# Nanobody variants against a bacterial cupin protein

The target was a bacterial cupin type-2 domain-containing protein.

Target sequence: MKDNIFSNTPSLITGEIFSELLKCRNVVIQKIVSSDKPDHIIYNQPQDEWVILLQGKATLQLENNIINLTSGDYLFIPANTCHQVTKTSTNPYCIWLAVHINPED

Starting nanobody, numbered sequentially along the chain: QVQLQESGGGLVQAGGSLRLSCAASGYTVSTEQNAWYRQAPGKEREFVAAIYTDGSTNYADSVKGRFTISRDNAKNTVYLQMNSLKPEDTAVYYCAAYLNEDGGRSRYWGQGTQVTVSS

Computed backbone of the complex, before any changes:
Amino acid sequence: MKDNIFSNTPSLITGEIFSELLKCRNVVIQKIVSSDKPDHIIYNQPQDEWVILLQGKATLQLENNIINLTSGDYLFIPANTCHQVTKTSTNPYCIWLAVHINPED
Amino acid sequence: QVQLQESGGGLVQAGGSLRLSCAASGYTVSTEQNAWYRQAPGKEREFVAAIYTDGSTNYADSVKGRFTISRDNAKNTVYLQMNSLKPEDTAVYYCAAYLNEDGGRSRYWGQGTQVTVSS
Repeated sequence: MKDNIFSNTPSLITGEIFSELLKCRNVVIQKIVSSDKPDHIIYNQPQDEWVILLQGKATLQLENNIINLTSGDYLFIPANTCHQVTKTSTNPYCIWLAVHINPED
Repeated sequence: QVQLQESGGGLVQAGGSLRLSCAASGYTVSTEQNAWYRQAPGKEREFVAAIYTDGSTNYADSVKGRFTISRDNAKNTVYLQMNSLKPEDTAVYYCAAYLNEDGGRSRYWGQGTQVTVSS
């Protein structure tokens, strides 16, 4: 079924909205929409993550590294690596595609 | 399926203490990230405290040293101990849960509990 990741983007005052695009075998793909007030939560997860910023500007802290992102930028976040989105733009809001890959045996 | 129910709010004099509870169902509090937020009248909802799966915690600067987040895994409940309360702590307090279900992230809110600190 065809769809468009930029369609029907909700308005946010704070935080993020997570929408599942695909769950297949050991992979989950999510659309993430960020306000300019990202949640104050540090993520540390057992999945490998590949994430692309499709729209907006953001700052991500990956362990002790600060990474500034613009549209089209992507990165790989290895499993068990602390990361946090610390800054996100308005006009436009950030739209991300995140791919989470669970370990296989 | 996931439900969060706050309790323990009320009216308290400045300098007093309250303990908020967040009874969780539909997930195990020890395996996910849990947080408290608050919203004062006419203001945006703001972060108060978080507790992570490894037991580490994070606090907003305005509450450090006065508030303590904790959990009781047997009761599947998250707590916020609030000491040395000030009138500016007056707000509706919300429990939040941040789930990671095999790489599918989601966030849930409780309905909130009112805390009023009188001078």

Every structure and binding outcome described here was predicted by computer rather than measured.

(1) The first design combined A to D at position 50 with R to I at position 105, and was strongly disfavored by the calculation relative to the starting nanobody, the initial incumbent. A50, in CDR2, had only grazed the target's I41. R105, in CDR3, had rested against the target's F18, Y43 and H100, formed hydrogen bonds with Q45 and H83, and made a salt bridge with E49. The mutant could not be placed reliably. Losing arginine's polar contacts was a plausible cause, although the new aspartate may have contributed.

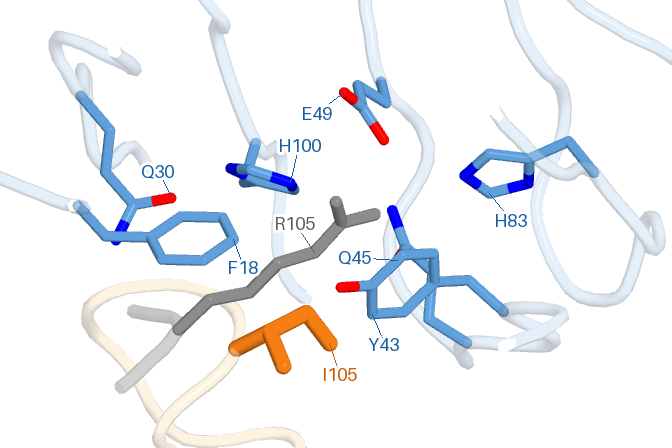
R to I at position 105, with the old side chain in gray, the new one in orange, and target residues including F18, Y43 and E49 in blue. Only one of the repeated predictions is pictured each time, with dashes for its possible hydrogen bonds; the text goes by what most predictions agree on, which may be fewer bonds.

(2) With G to P at position 104, the modelled interaction got weaker. This CDR3 glycine had made only glancing contact with the target's V28 and Q30, and no dependable complex emerged for the proline. Its ring restricts the backbone, which may have disturbed the loop next to the binder's R105.

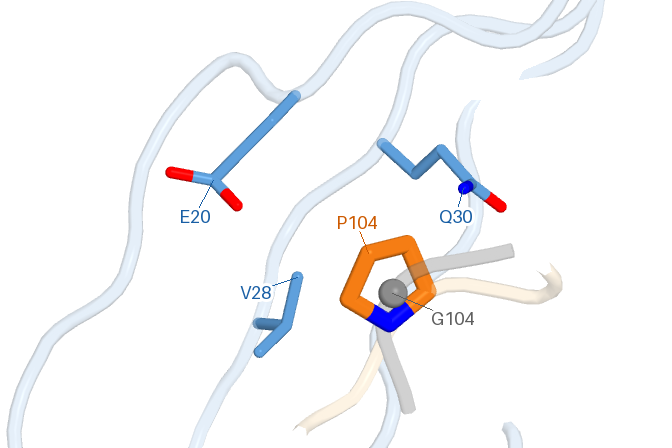
G to P at position 104, beside target residues E20, V28 and Q30.

(3) Pairing D to S at position 102 with R to F at position 105 had a large negative predicted effect. The binder's D102, in CDR3, had used its backbone to hydrogen-bond to the target's N102. The new binding geometry was uncertain. Phenylalanine could not have supplied arginine's salt bridge or side-chain hydrogen bonds, but the cost of each mutation could not be separated.

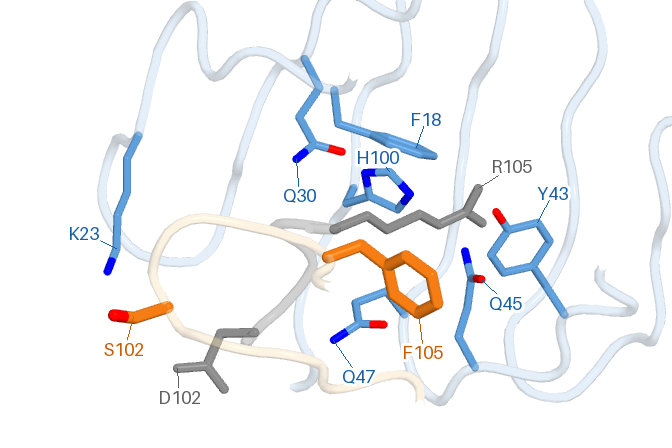
R to F at position 105 and D to S at position 102, with target residues including F18, Y43, Q47 and H100.

(4) Y to H at position 98, together with S to W at position 106, made the nanobody much less likely to bind, by the model. Within CDR3, Y98 had lain against the target's D39 and I41 and hydrogen-bonded to D39, while S106 had just brushed the target's F18. The prediction did not settle on a binding mode, so a smaller ring at 98 and crowding at 106 both remained possible explanations.

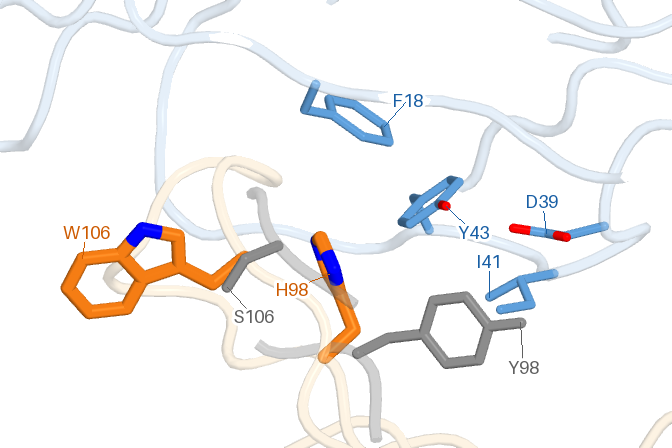
Y to H at position 98 and S to W at position 106, near the target's F18, D39, I41 and Y43.

(5) The combination of N to D at position 58 and R to K at position 107 was favored by the calculation. In CDR2, D58 kept the hydrogen bond to the target's H40 and also settled against it. In CDR3, K107 preserved arginine's hydrogen bond to the target's E16 backbone and salt bridge with D39, and added a salt bridge with E16. Elsewhere, the binder's Q33 gained contact with the target's I41, and framework Y37 bonded to the target's H40 backbone. Lysine may have fitted well between the two acids, but neither mutation was tested alone. Both were carried forward in the new incumbent.

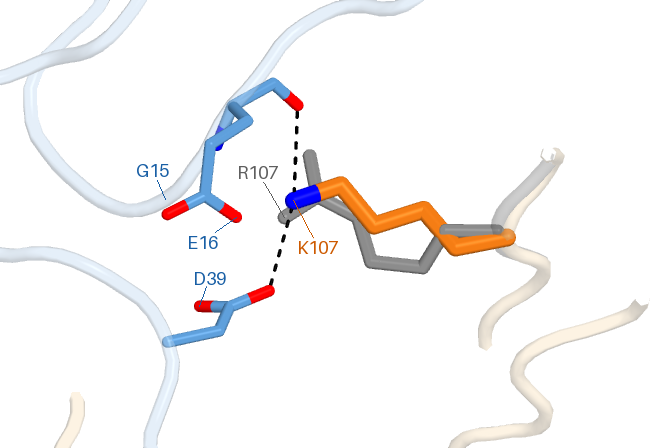
R to K at position 107, with the target's G15, E16 and D39.

(6) Y to G at position 98 was expected to reduce affinity sharply. Glycine removed both the ring that had covered the target's D39 and I41 and the hydroxyl available for hydrogen bonding. No trustworthy complex was obtained, which suggested that this site needed a substantial side chain.

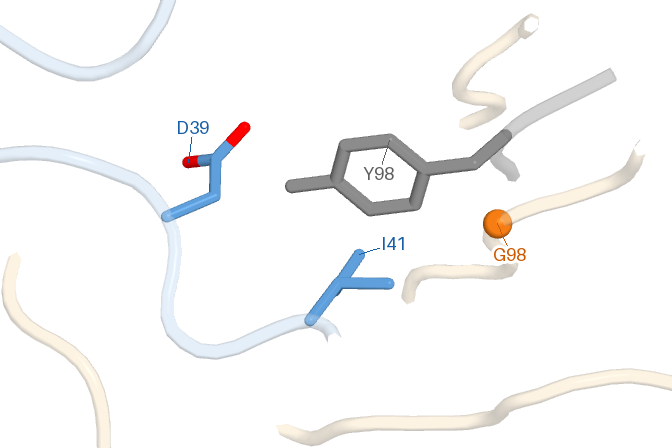
Y to G at position 98, beside the target's D39 and I41.

(7) For Y to F at position 98, the predicted effect was positive. Phenylalanine gave up the hydrogen bond to the target's D39 but stayed against D39 and I41, and the binder's K107 now also leaned on D39. Three recent gains disappeared: those of the binder's Q33 with the target's I41, and of its Y37 and D58 with the target's H40. Set beside the glycine result, this implied that the ring was the useful part of tyrosine. F98 joined the incumbent.

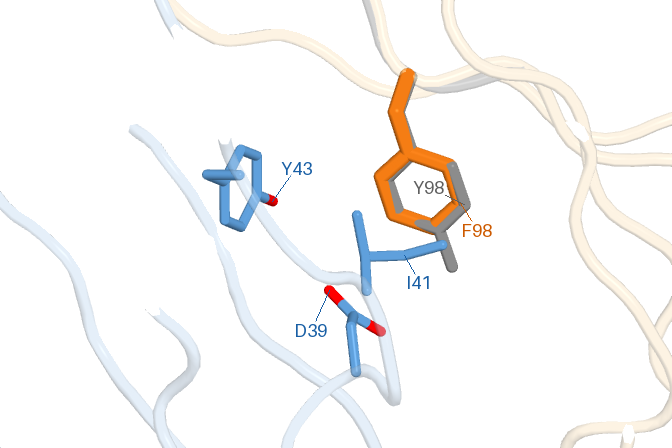
Y to F at position 98, with target residues D39, I41 and Y43.

(8) The modelled interaction became much weaker with R to Y at position 105. Tyrosine preserved a good deal, including contact with the target's F18, Y43 and H100 and hydrogen bonds to Q30 and Q45. Missing were the salt bridge to the target's E49 and the hydrogen bond to H83. The site therefore seemed to need arginine's charged tip as well as a side chain large enough to fill it.

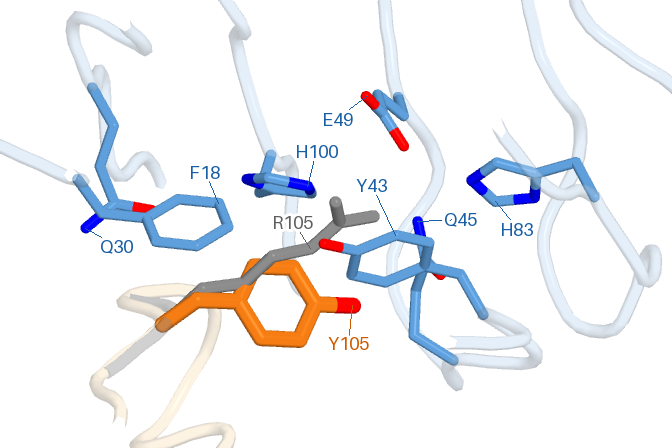
R to Y at position 105, among target residues including F18, Y43, Q45, E49 and H83.

(9) Y to K at position 52 was heavily disfavored by the calculation. This CDR2 tyrosine had touched the target's I42 and hydrogen-bonded to its backbone. Lysine kept the contact without the bond, and the binder's F98 and K107 both lost their close fit against the target's D39. A flexible, charged chain was probably a poor substitute for a rigid ring beside isoleucine, despite a few contacts gained elsewhere.

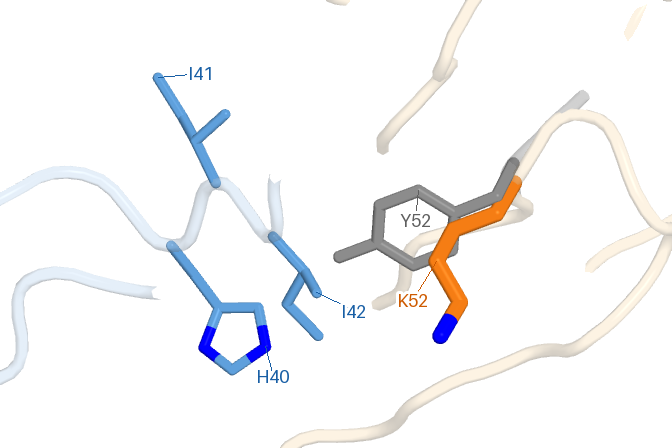
Y to K at position 52, alongside the target's H40, I41 and I42.

(10) N to W at position 100 left the nanobody far less likely to bind, by the model. In CDR3, asparagine's hydrogen bond to the target's Q47 gave way to an indole lying against the target's Q47 and H100. Farther away, the binder's E44, F47 and F98 lost contact with the target's I13, H40 and D39, respectively. The bulky ring may have won its local contacts by shifting the rest of the nanobody.

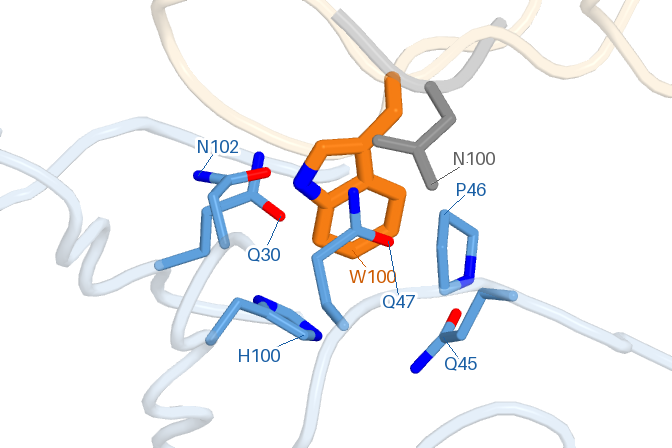
N to W at position 100, with target residues including Q45, Q47 and H100.

(11) The predicted effect of D to L at position 102 was strongly negative. The backbone hydrogen bond to the target's N102 survived and no other contact changed, so the contacts did not explain the result.

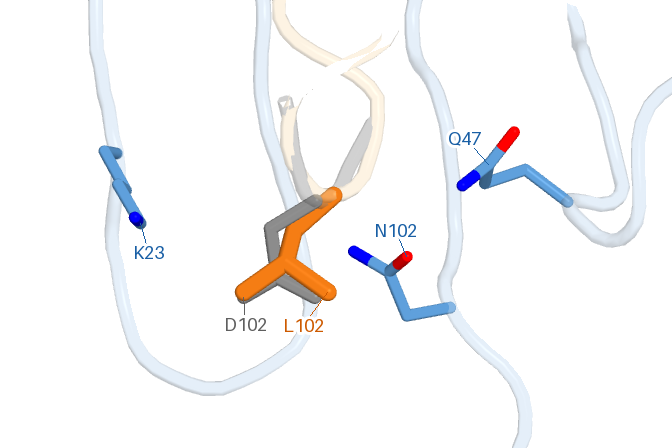
D to L at position 102, near the target's K23, Q47 and N102.

(12) A design with Q to F at position 33 and G to H at position 103 was expected to reduce affinity greatly. Q33, in CDR1, had hydrogen-bonded to the target's I42 backbone, and the backbone of G103, in CDR3, had bonded to the target's H100. The model found no convincing arrangement for the mutant. Either new ring could have been hard to accommodate.

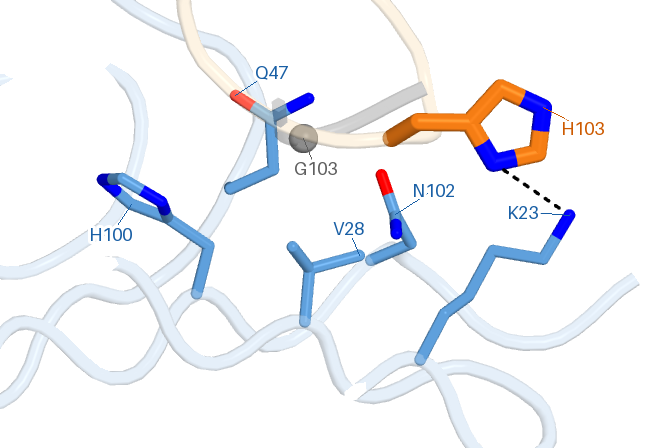
G to H at position 103, with target residues including K23, V28 and H100.

(13) R to H at position 105 came with K to D at position 107, and the modelled interaction weakened severely. Histidine still met the target's F18, Y43 and H100 but, like tyrosine, lacked the links to E49 and H83. D107 lost the bond to the target's E16 backbone and put a negative charge beside D39, where lysine had made a salt bridge. The binder's Y52 also lost its hydrogen bond. Both mutations plausibly hurt by removing positive charge opposite acidic residues.

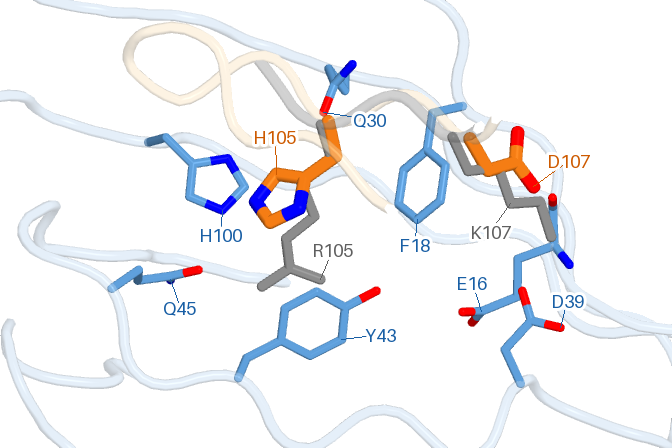
R to H at position 105 and K to D at position 107, with target residues including E16, F18, D39 and Y43.

(14) Q to I at position 33 was expected to enhance affinity. Glutamine's hydrogen bond to the target's I42 backbone was exchanged for nonpolar contact with the neighbouring I41, which the binder's F98 also touched. Covering that hydrophobic side chain may have been worth more than a hydrogen bond for which water competes. I33 was kept, and this design became the incumbent.

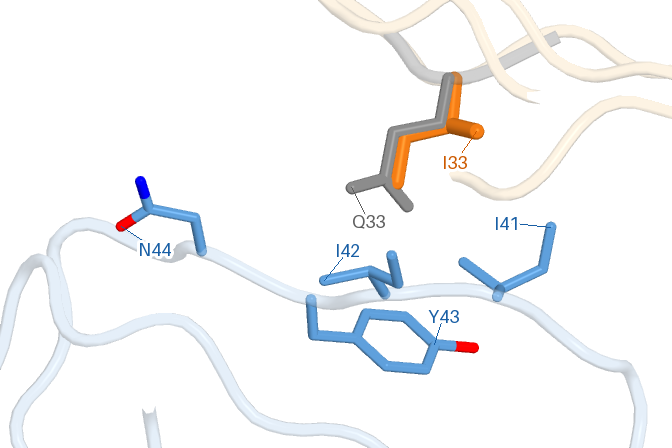
Q to I at position 33, beside the target's I41, I42, Y43 and N44.

(15) The calculation strongly disfavored G to R at position 103. Arginine reached the target's E20 and K23 and formed a salt bridge with E20, but glycine's backbone hydrogen bond to the target's H100 was gone. Having no side chain probably let the loop approach that strand closely, an advantage the new charge pair did not replace.

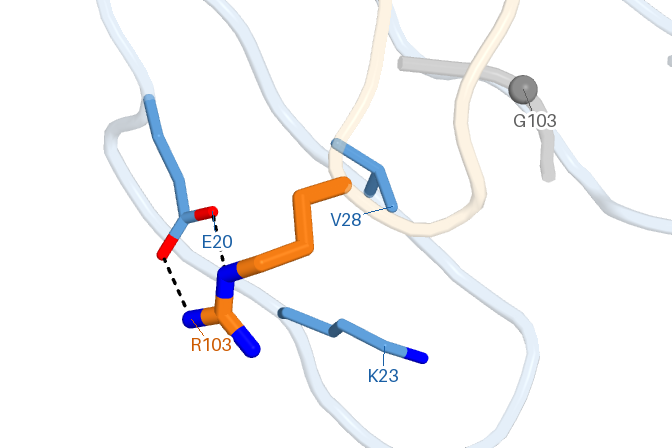
G to R at position 103, with the old binder laid onto the new pose near the target's E20, K23 and V28.

(16) With G to W at position 103, binding became much less likely, by the model. Tryptophan lay against the target's E20, while the bond to the target's H100 again vanished, as did the one from the binder's D102 to the target's N102. Two chemically different large residues had now broken the same backbone contact, pointing to a constraint of space or loop shape.

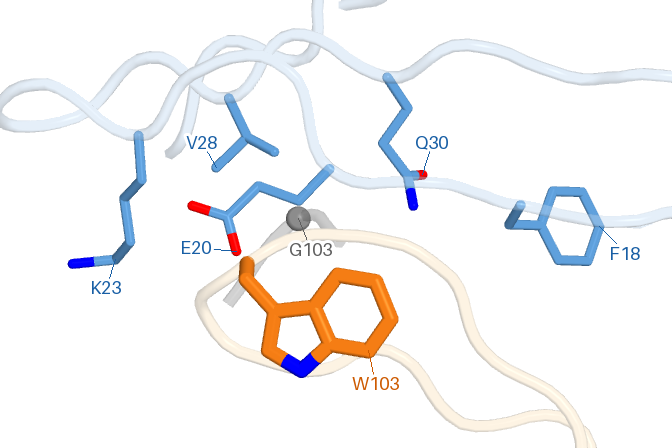
G to W at position 103, with the old binder overlaid on the new pose and target residues including E20, K23 and V28.

(17) Y to V at position 52 plus D to T at position 102 had a large negative predicted effect. Valine scarcely reached the target's I42 and made no hydrogen bond to it. Threonine kept the backbone bond to the target's N102 and added contact there, while the binder's N100 gained a bond to the target's Q45. The missing tyrosine was the most visible loss, but design 11 had shown that replacing D102 could also be costly.

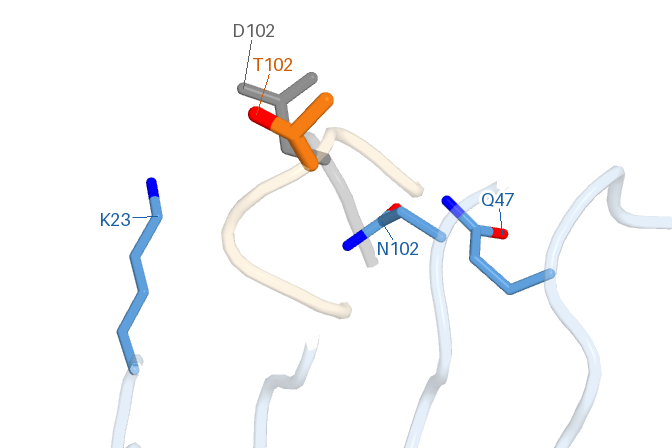
D to T at position 102, with the target's K23, Q47 and N102.

(18) Combining Y to A at position 52 with F to W at position 98 weakened the modelled interaction. Alanine made no consistent contact, giving up tyrosine's hold on the target's I42. Tryptophan covered the target's D39 and I41, extended to Y43 and hydrogen-bonded to D39, and the binder's Y37 and D58 gained bonds to the target's H40. These gains may have partly offset the loss of Y52, although W98 was never tested alone.

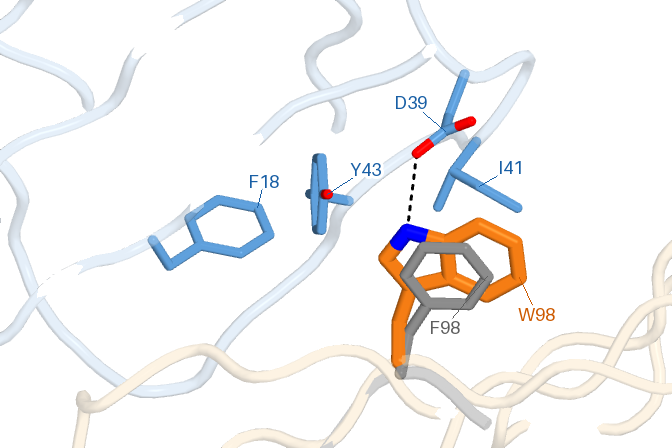
F to W at position 98, among target residues F18, D39, I41 and Y43.

(19) G to Q at position 104 left predicted binding essentially unchanged. Where glycine had skimmed the target's V28 and Q30, glutamine rested against E20. The position evidently had room for a side chain, so the earlier proline result more likely reflected its backbone constraints. The incumbent kept G104.

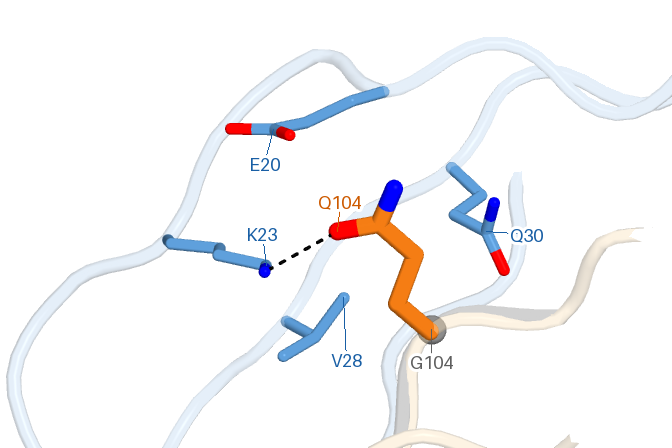
G to Q at position 104, near the target's E20, K23, V28 and Q30.

The best design overall was design 14, which the calculation strongly favored over the starting nanobody. It carried Q to I at position 33, N to D at position 58, Y to F at position 98 and R to K at position 107.

Final sequence: QVQLQESGGGLVQAGGSLRLSCAASGYTVSTEINAWYRQAPGKEREFVAAIYTDGSTDYADSVKGRFTISRDNAKNTVYLQMNSLKPEDTAVYYCAAFLNEDGGRSKYWGQGTQVTVSS

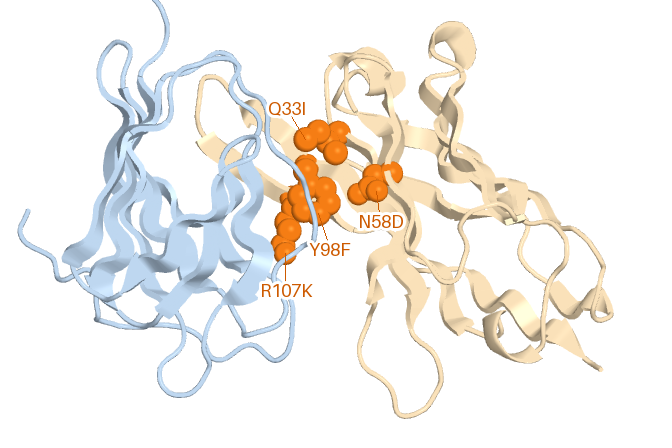
The whole final complex, with the target in pale blue, the binder in pale orange and the side chains that differ from the start as orange spheres.

Against this target, the predictions favored a CDR3 with two well-placed positive charges. Arginine at 105 lay against the target's F18 and Y43 while reaching Q45, H83 and E49, and every design that replaced it fared far worse. Lysine at 107 engaged the target's D39 and E16 backbone. It was favored jointly with aspartate at 58, whose own contacts did not persist in the final complex.

Along the target's loop from D39 to I42, the predictions favored hydrophobic side chains around I41, namely isoleucine at binder position 33 and phenylalanine at 98. They also favored tyrosine at 52, which offered both contact with the target's I42 and a hydrogen bond to its backbone. The framework took part through Y37, E44 and F47, which met the target's D39 backbone, I13 and K37, and H40, respectively, though these positions were never varied.

In the middle of CDR3, the model preferred compact residues: asparagine at 100 for its bond to the target's Q47, aspartate at 102, and glycine at 103 for its backbone bond to the target's H100. Position 104 accepted glycine or glutamine. The predictions argued against bulk at 100 or 103, leucine at 102, proline at 104, removing the ring at 52 or 98, and probably an acid at 107. Extra contacts from a larger side chain did not improve predicted binding when they came at the expense of the hydrogen bonds at 100 and 103.